# Substitutions in a minibinder against a putative acyl-CoA thioester hydrolase

The target is a putative acyl-CoA thioester hydrolase from Alphaproteobacteria.

Target sequence: MPDLATRAKELVNQLEERGTLAIRTIAMPADTNPSGDIFGGWLLAQMDLAAGNLAGQIARGRCATVAIDGIQFVRPVHVGDEVSIYAKLEKIGRSSITMNIQAWARPRNEASAENVINSKFVFVAIDEEGKPRPLPENAETNMVYRRLPKD

Starting binder sequence: SAVSEEELNREAAKFIAFLKERKKTSNVENREIFEMIIKNLRLIMDMYDDDEQVYAFIIKGFVKRVRKSDPEAAERIKQFAEILEAYMQ

Modelled complex:
């Protein structure tokens, strides 16, 4: 049986791997397709909202979503599932932000969530005219999280 | 640069016209890709040169996905990407 220190390290690694929790919601009947499954377009829209909000923090301003790629639908999502959208910064260019986005679903009666979609989103910071804009200096530190201090 | 800004703009206009027409008969996935390209092409063309890895990733991803069902459209996307790449050198 692993000790407490080992279990804590594994949990920290799991949380760091997923990234920042950006949206948590419950899949509702209005979000289903005609066959009763949660609509994949709805999930992608949630992922775009989550990623776009964090991209806006990194850019301190407006961004446009210019690409969504690498979509892997791993499992279906069902009505009543708790859906959690995590966003992790992959890289920053001069005006661009690339994020890995994961959706996780937890059935209401279960203690653990499972990964249901993975994708990569690309944003470009834009000015008021819709042209590319340089990201602010140290933009990667604008996300809402901080490293834990040692002791 | 082997491509002028004027040449790029002309080729971009032709490319947009092709995509607008092609999407009318495309499957759902390809229509969404064509719409995303049409919506963002000016922005992508205006990106800074040192974002090269970003737009290479975007184009390669679109070509790969479109080729599954529309190889001609995928080739047109690739051809425009080559023009843009030459312009940015």
């Amino acid at each position: 049986m692993p000790d407490l220190a080992t279990r804590a390290k594994e949990l920290v690694n799991q949380l760091e791997e997923r990234g920042t929790l950006a949206i948590r919601t419950i899949a509702m009947p209005a979000d289903t397709n005609p066959s009763g499954d949660i609509f994949g377009g709805w999930l992608l829209a949630q992922m775009d909202l989550a990623a776009g909000n964090l991209a806006g923090q990194i850019a301190r301003g407006r961004c446009a979503t210019v690409a969504i790629d690498g979509i892997q639908f791993v499992r279906p999502v069902h009505v009543g599932d708790e859906v959690s959208i995590y966003a992790k910064l992959e890289k920053i260019g001069r005006s661009s932000i690339t994020m890995n986005i994961q959706a996780w679903a937890r059935p209401r009666n279960e203690a653990s969530a499972e990964n249901v979609i993975n994708s990569k989103f690309v944003f470009v910071a834009i000015d008021e005219e819709g042209k590319p804009r340089p990201l602010p200096e140290n933009a990667e530190t604008n996300m809402v999280y901080r490293r834990l201090p040692k002791d | 640069s082997a491509v002028s800004e004027e040449e790029l703009n002309r080729e971009a206009a032709k490319f947009i016209a092709f995509l607008k027409e092609r999407k009318k008969t495309s499957n759902v996935e390809n229509r969404e890709i064509f719409e995303m390209i049409i919506k963002n092409l000016r922005l992508i063309m205006d990106m800074y040169d040192d974002d090269e890895q970003v737009y290479a990733f975007i184009i390669k991803g679109f070509v790969k996905r479109v080729r599954k069902s529309d190889p001609e459209a995928a080739e047109r996307i690739k051809q425009f990407a080559e023009i843009l790449e030459a312009y940015m050198q």

All structures and substitution effects described here come from computational predictions of the complex, and none has been measured.

## Round 1: Y48D and D50W

The variant combining Y48D and D50W, in the binder loop between helices 2 and 3, scores far below the starting design. Binder Y48 originally lies against target R94, S95 and P134, and binder D50 against target R94, but the variant cannot be placed reliably. Losing the aromatic ring or replacing an acid near the arginine with a bulky indole could each be responsible. The starting design remains the parent, the best design so far and the basis of the next round.

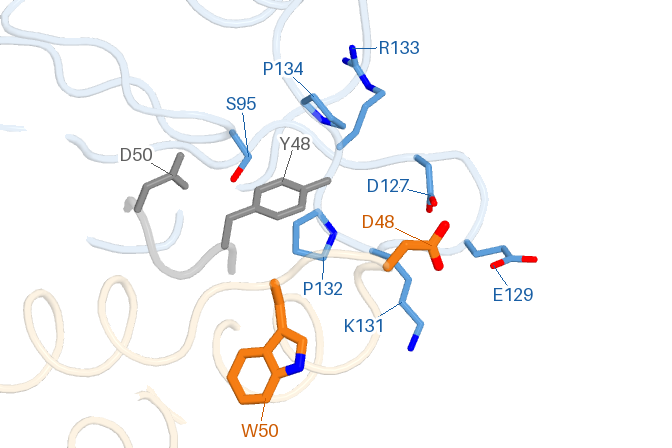
Y48D and D50W overlaid on the parent's pose near target S95, P132 and P134, with old side chains gray, new ones orange and target residues blue. Each close-up shows one of several predicted models, with close polar atoms joined by dashes; some don't hold up in repeat predictions, and the text doesn't count them.

## Round 2: R65Q

R65Q, in helix 3, leaves predicted affinity about the same. The arginine forms a salt bridge with target D69 and a hydrogen bond to the backbone of target I68, whereas glutamine only grazes target I71. Binder V54 and F57 also lose contact with target S96 and V122, respectively. These interactions appear to add little net benefit here, and the parent is kept.

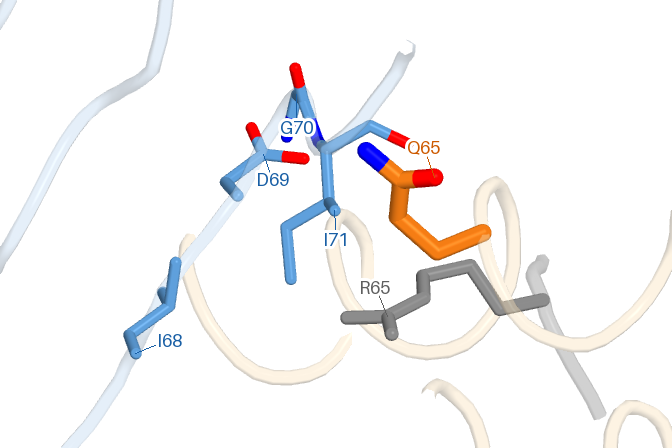
R65Q beside target I68, D69, G70 and I71.

## Round 3: L43F

The predicted effect of L43F, in helix 2, is strongly negative. Leucine sits in a hydrophobic patch formed by target V66, V124, I126 and P132, and with phenylalanine the binder's position becomes uncertain. The ring is also nonpolar, so its size or shape is the likelier problem. L43 is retained.

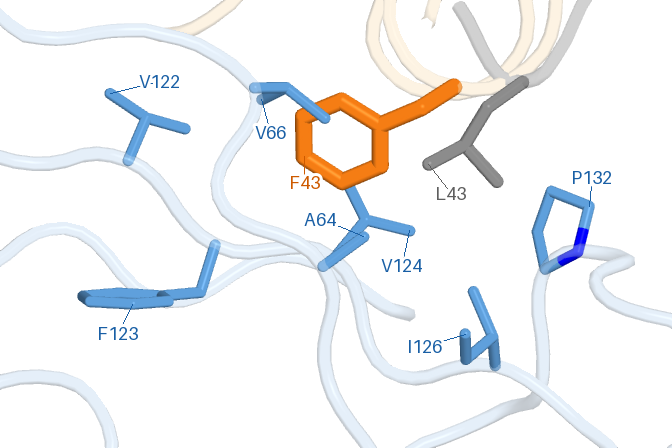
L43F superimposed on the parent's pose among target V66, V124, I126 and P132.

## Round 4: E32F and F57E

With E32F in helix 2 and F57E in helix 3, the modelled interface improves. Binder E32 has no persistent target contact, while F32 reaches the hydrophobic I68 of the target. Binder F57 rests against target D69, K120 and V122, while E57 forms a salt bridge with target K91. Each new side chain plausibly suits its surroundings, but their contributions cannot be separated. The double variant becomes the parent.

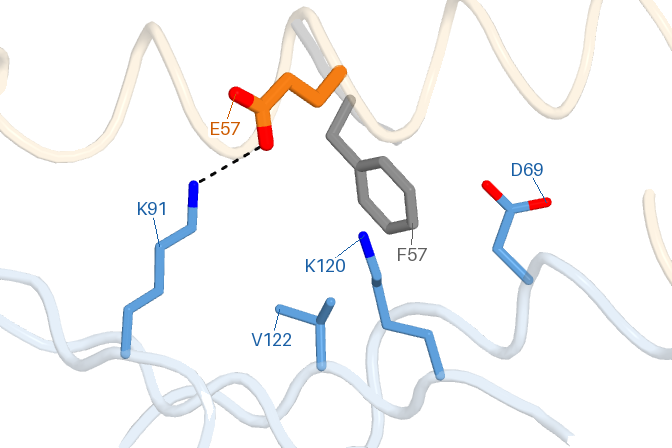
F57E with target D69, K91, K120 and V122.

## Round 5: N40L

Predicted affinity falls sharply with N40L, in helix 2. The asparagine hydrogen-bonds to the backbone of target T65 and touches target V66, and the variant yields no dependable binding geometry. Leucine is similar in size but has no side-chain amide, so it probably leaves a polar backbone group covered and unpaired. The parent is unchanged.

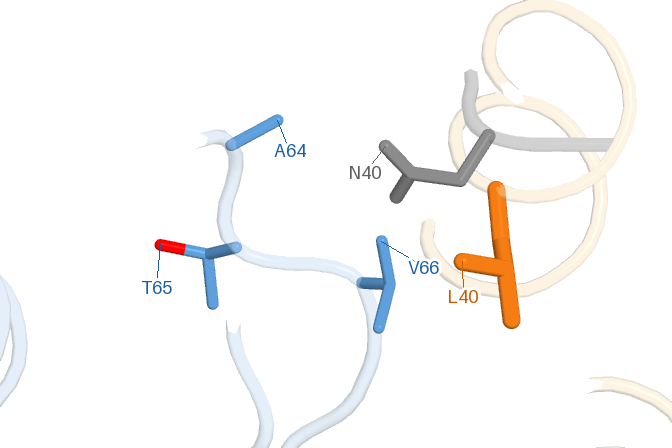
N40L laid over the parent's pose next to target A64, T65 and V66.

## Round 6: N40F

N40F scores far below the parent, and its arrangement on the target is unresolved. Phenylalanine offers more nonpolar surface for target V66 but cannot reproduce the hydrogen bond to the target T65 backbone. Added hydrophobicity seems a poor replacement for that bond, and N40 stays.

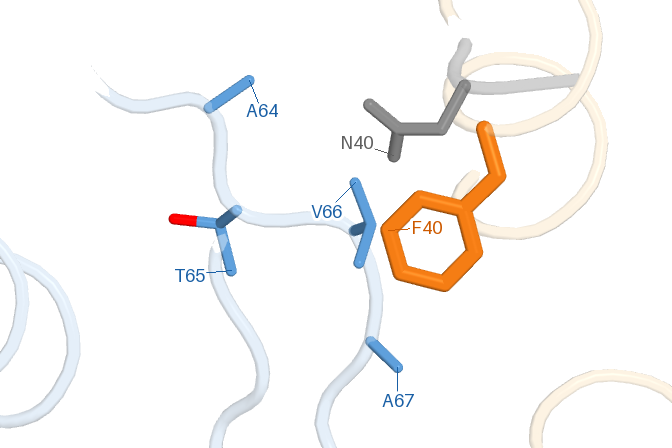
N40F overlaid on the parent's pose along target A64 to A67.

## Round 7: E57V

E57V, in helix 3, is expected to reduce affinity. The salt bridge with target K91 disappears, and the short valine makes only glancing contact with target D69 and K120. This suggests that glutamate is useful beside this charged part of the target, although it does not show how glutamate compares with the original phenylalanine. E57 is kept.

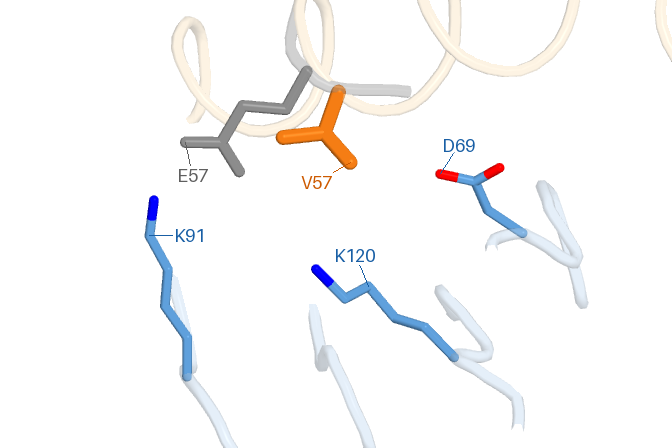
E57V near target D69, K91 and K120.

## Round 8: I44V

The modelled interface deteriorates with I44V, in helix 2. Both side chains contact target V66, and binder V54 even gains a contact with target V122, so the contacts do not explain the decline. Valine, being a carbon smaller, may simply fill the space less well. The parent retains I44.

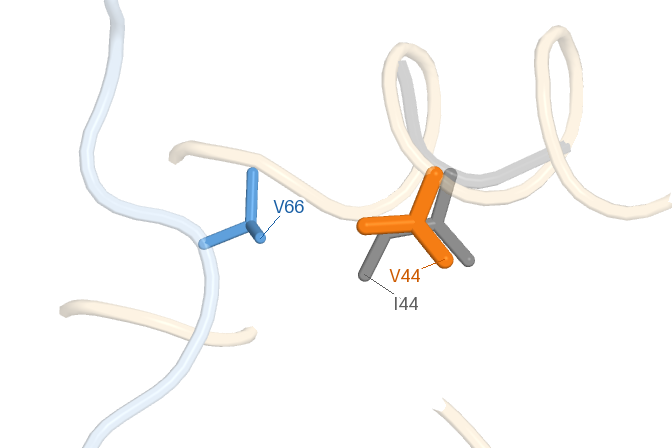
I44V next to target V66.

## Round 9: L43Y

For L43Y, the predicted effect is large and negative. No reliable complex emerges to show what replaces the leucine's contacts with target V66, V124, I126 and P132. As with phenylalanine, an aromatic ring may fit this patch poorly, and tyrosine adds a hydroxyl that is costly to bury without a partner. The substitution is not carried forward.

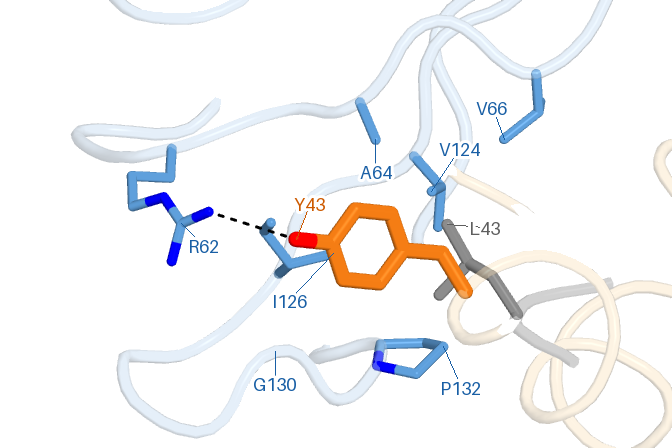
L43Y with target A64, V66, V124, I126 and P132.

## Round 10: L43M and D51H

Together, L43M and D51H cause a steep fall in predicted affinity and leave the binding mode undefined. Binder D51, in the loop, hydrogen-bonds to the backbone of target R94 and S95 and to the side chains of target S95 and S96. Histidine is unlikely to reproduce this carboxylate network, and flexible methionine may fill the hydrophobic patch less snugly than leucine. Either or both could account for the loss, and neither is kept.

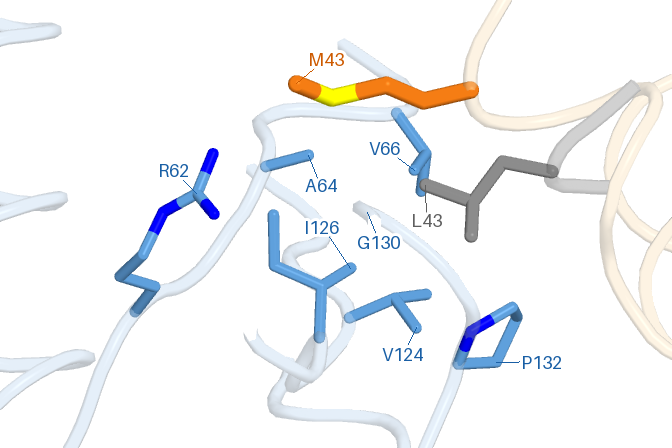
L43M amid target V66, V124, I126 and P132.

## Round 11: D51E

D51E scores above the parent. Glutamate preserves the aspartate's hydrogen bonds, adds one to the backbone of target S96, and lies against target S95 as well as R94, although binder D50 loses its contact with that arginine. The extra methylene probably seats the carboxylate better among the target's backbone amides and serine hydroxyls, which are good donors to an anion. This variant becomes the parent.

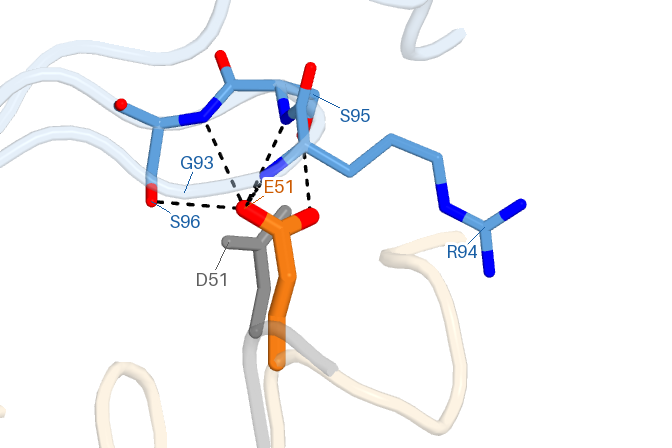
D51E at target G93, R94, S95 and S96.

## Round 12: E51L

With E51L, the modelled interface deteriorates severely, and the binder has no well-defined placement. A leucine side chain can make none of the glutamate's hydrogen bonds to target R94, S95 and S96. The result supports the inference that this site needs a charged acceptor more than a side chain of a given bulk. E51 is retained.

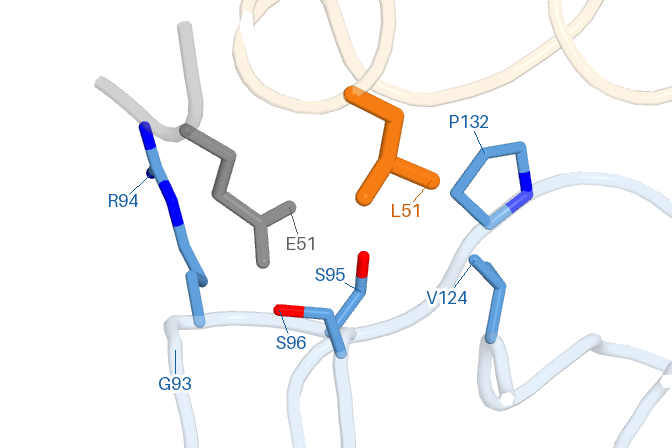
E51L superimposed on the parent's pose beside target G93 to S96.

## Round 13: L43F

L43F, now made in a parent carrying F32, E51 and E57, is expected to reduce affinity greatly. In this model, phenylalanine keeps the contact with target I126 and meets target A64 and G130, but gives up target V66, V124 and P132. The ring thus appears displaced from much of the patch that leucine fills, consistent with the earlier aromatic variants. The parent stands.

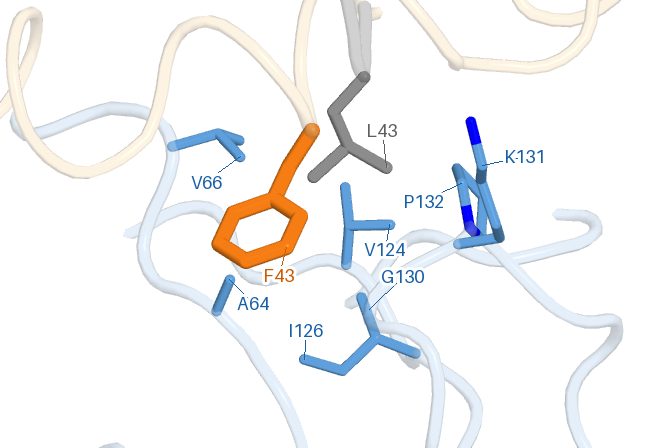
L43F with target A64, V66, V124, I126, G130 and P132.

## Round 14: N40W

N40W has a strongly negative predicted effect, and the variant cannot be positioned with confidence. Tryptophan has a hydrogen-bond donor, but on a large, rigid ring that is unlikely to reach the target T65 backbone as asparagine does. Taken with leucine and phenylalanine, it points to a need for a compact polar residue here. N40 is kept.

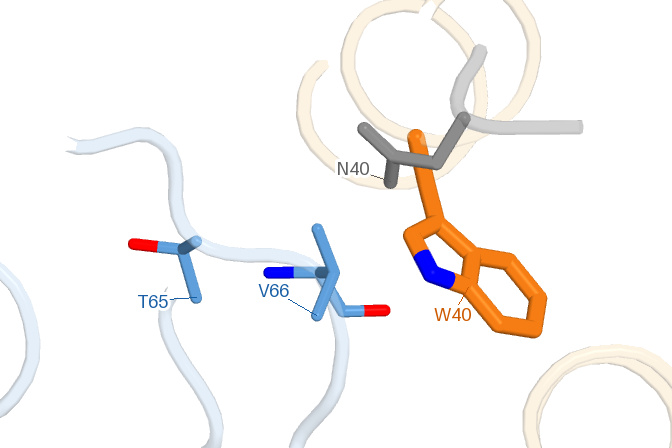
N40W beside target T65 and V66.

## Round 15: G61Y

Predicted affinity falls with G61Y, in helix 3. Glycine only brushes target D69, whereas tyrosine rests against it. The added contact evidently brings no net benefit, perhaps because the ring crowds the interface or shields the carboxylate from water. G61 remains in the parent.

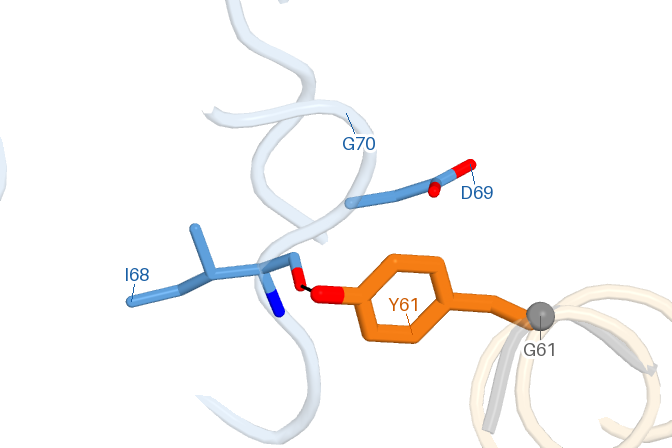
G61Y near target I68, D69 and G70.

## Round 16: M36I

M36I, in helix 2, is expected to enhance affinity. Isoleucine keeps the methionine's contacts with target V66, A67 and I68 and extends them to target T65. Nearby, binder V28, E29 and F32 gain contacts with target G40, I71 and L44, respectively, while binder N40 loses target V66 and binder I58 loses target V122. The compact, branched side chain may let this part of the helix settle more closely on the target. The variant becomes the parent.

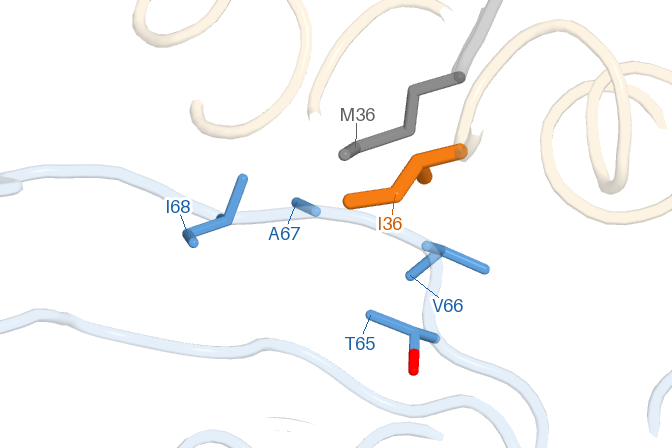
M36I along target T65, V66, A67 and I68.

## Round 17: R65Q

When R65Q is made in this parent, predicted affinity rises. Unlike in round 2, the arginine has no salt bridge with target D69 to lose: it touches target I71 and hydrogen-bonds to its backbone, and glutamine does the same. Binder E29 gains a contact with target F73, and binder I58 loses one with target V66. The contacts give no clear reason for the gain, though a shorter, neutral donor may make the same bond at lower cost. The substitution is carried forward.

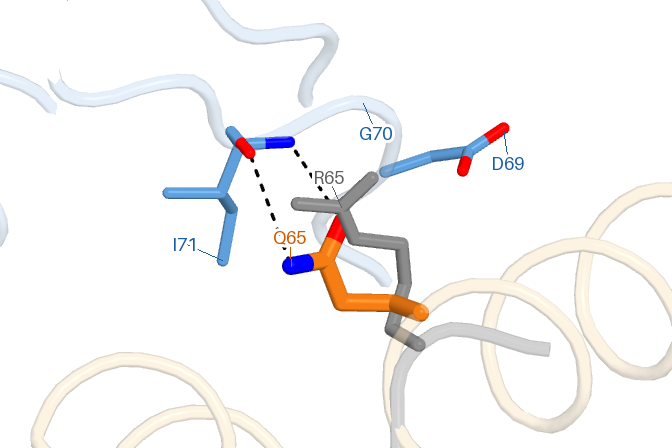
R65Q with target D69, G70 and I71.

## The design with E32F, M36I, D51E, F57E and R65Q

The best design of the series carries these five substitutions. It scores far above the starting design, and its interface is predicted with confidence.

Final binder sequence: SAVSEEELNREAAKFIAFLKERKKTSNVENRFIFEIIIKNLRLIMDMYDDEEQVYAEIIKGFVKQVRKSDPEAAERIKQFAEILEAYMQ

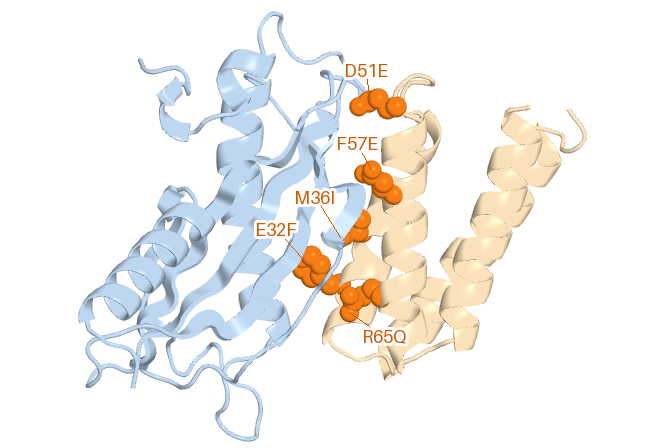
The whole final complex, with the target pale blue, the binder pale orange and side chains that differ from the start shown as orange spheres.

## What the predictions favor against this target

The predictions are most sensitive to single substitutions at binder positions 40, 43 and 51. Position 40 favors asparagine, a compact polar partner for the target T65 backbone. Position 43 favors aliphatic leucine in the patch of target V66, V124, I126 and P132. Position 51 favors a carboxylate that accepts hydrogen bonds from target R94 to S96, with glutamate ahead of aspartate.

Along the target strand from T65 to I68, isoleucine is preferred to methionine at binder position 36 and to valine at 44. Binder F32, which ends up against target L44, A45, D48 and I68, is favored jointly with binder E57, which pairs with target K91. Glutamine at binder position 65 suits the target I71 backbone, though its advantage depends on the rest of the sequence. The final model also places binder Y48 against target R94, S95 and P132 to P134, and pairs binder D46 and D50 with target K131 and R94, respectively, but these positions are not tested individually.

The predictions disfavor bulky hydrophobic residues at binder position 40, aromatic rings at 43, a nonpolar side chain at 51, valine in place of glutamate at 57, tyrosine at 61, and Y48D combined with D50W. Overall, they favor well-fitted aliphatic side chains on the target's central hydrophobic surface, with polar partners of suitable length for its exposed backbone.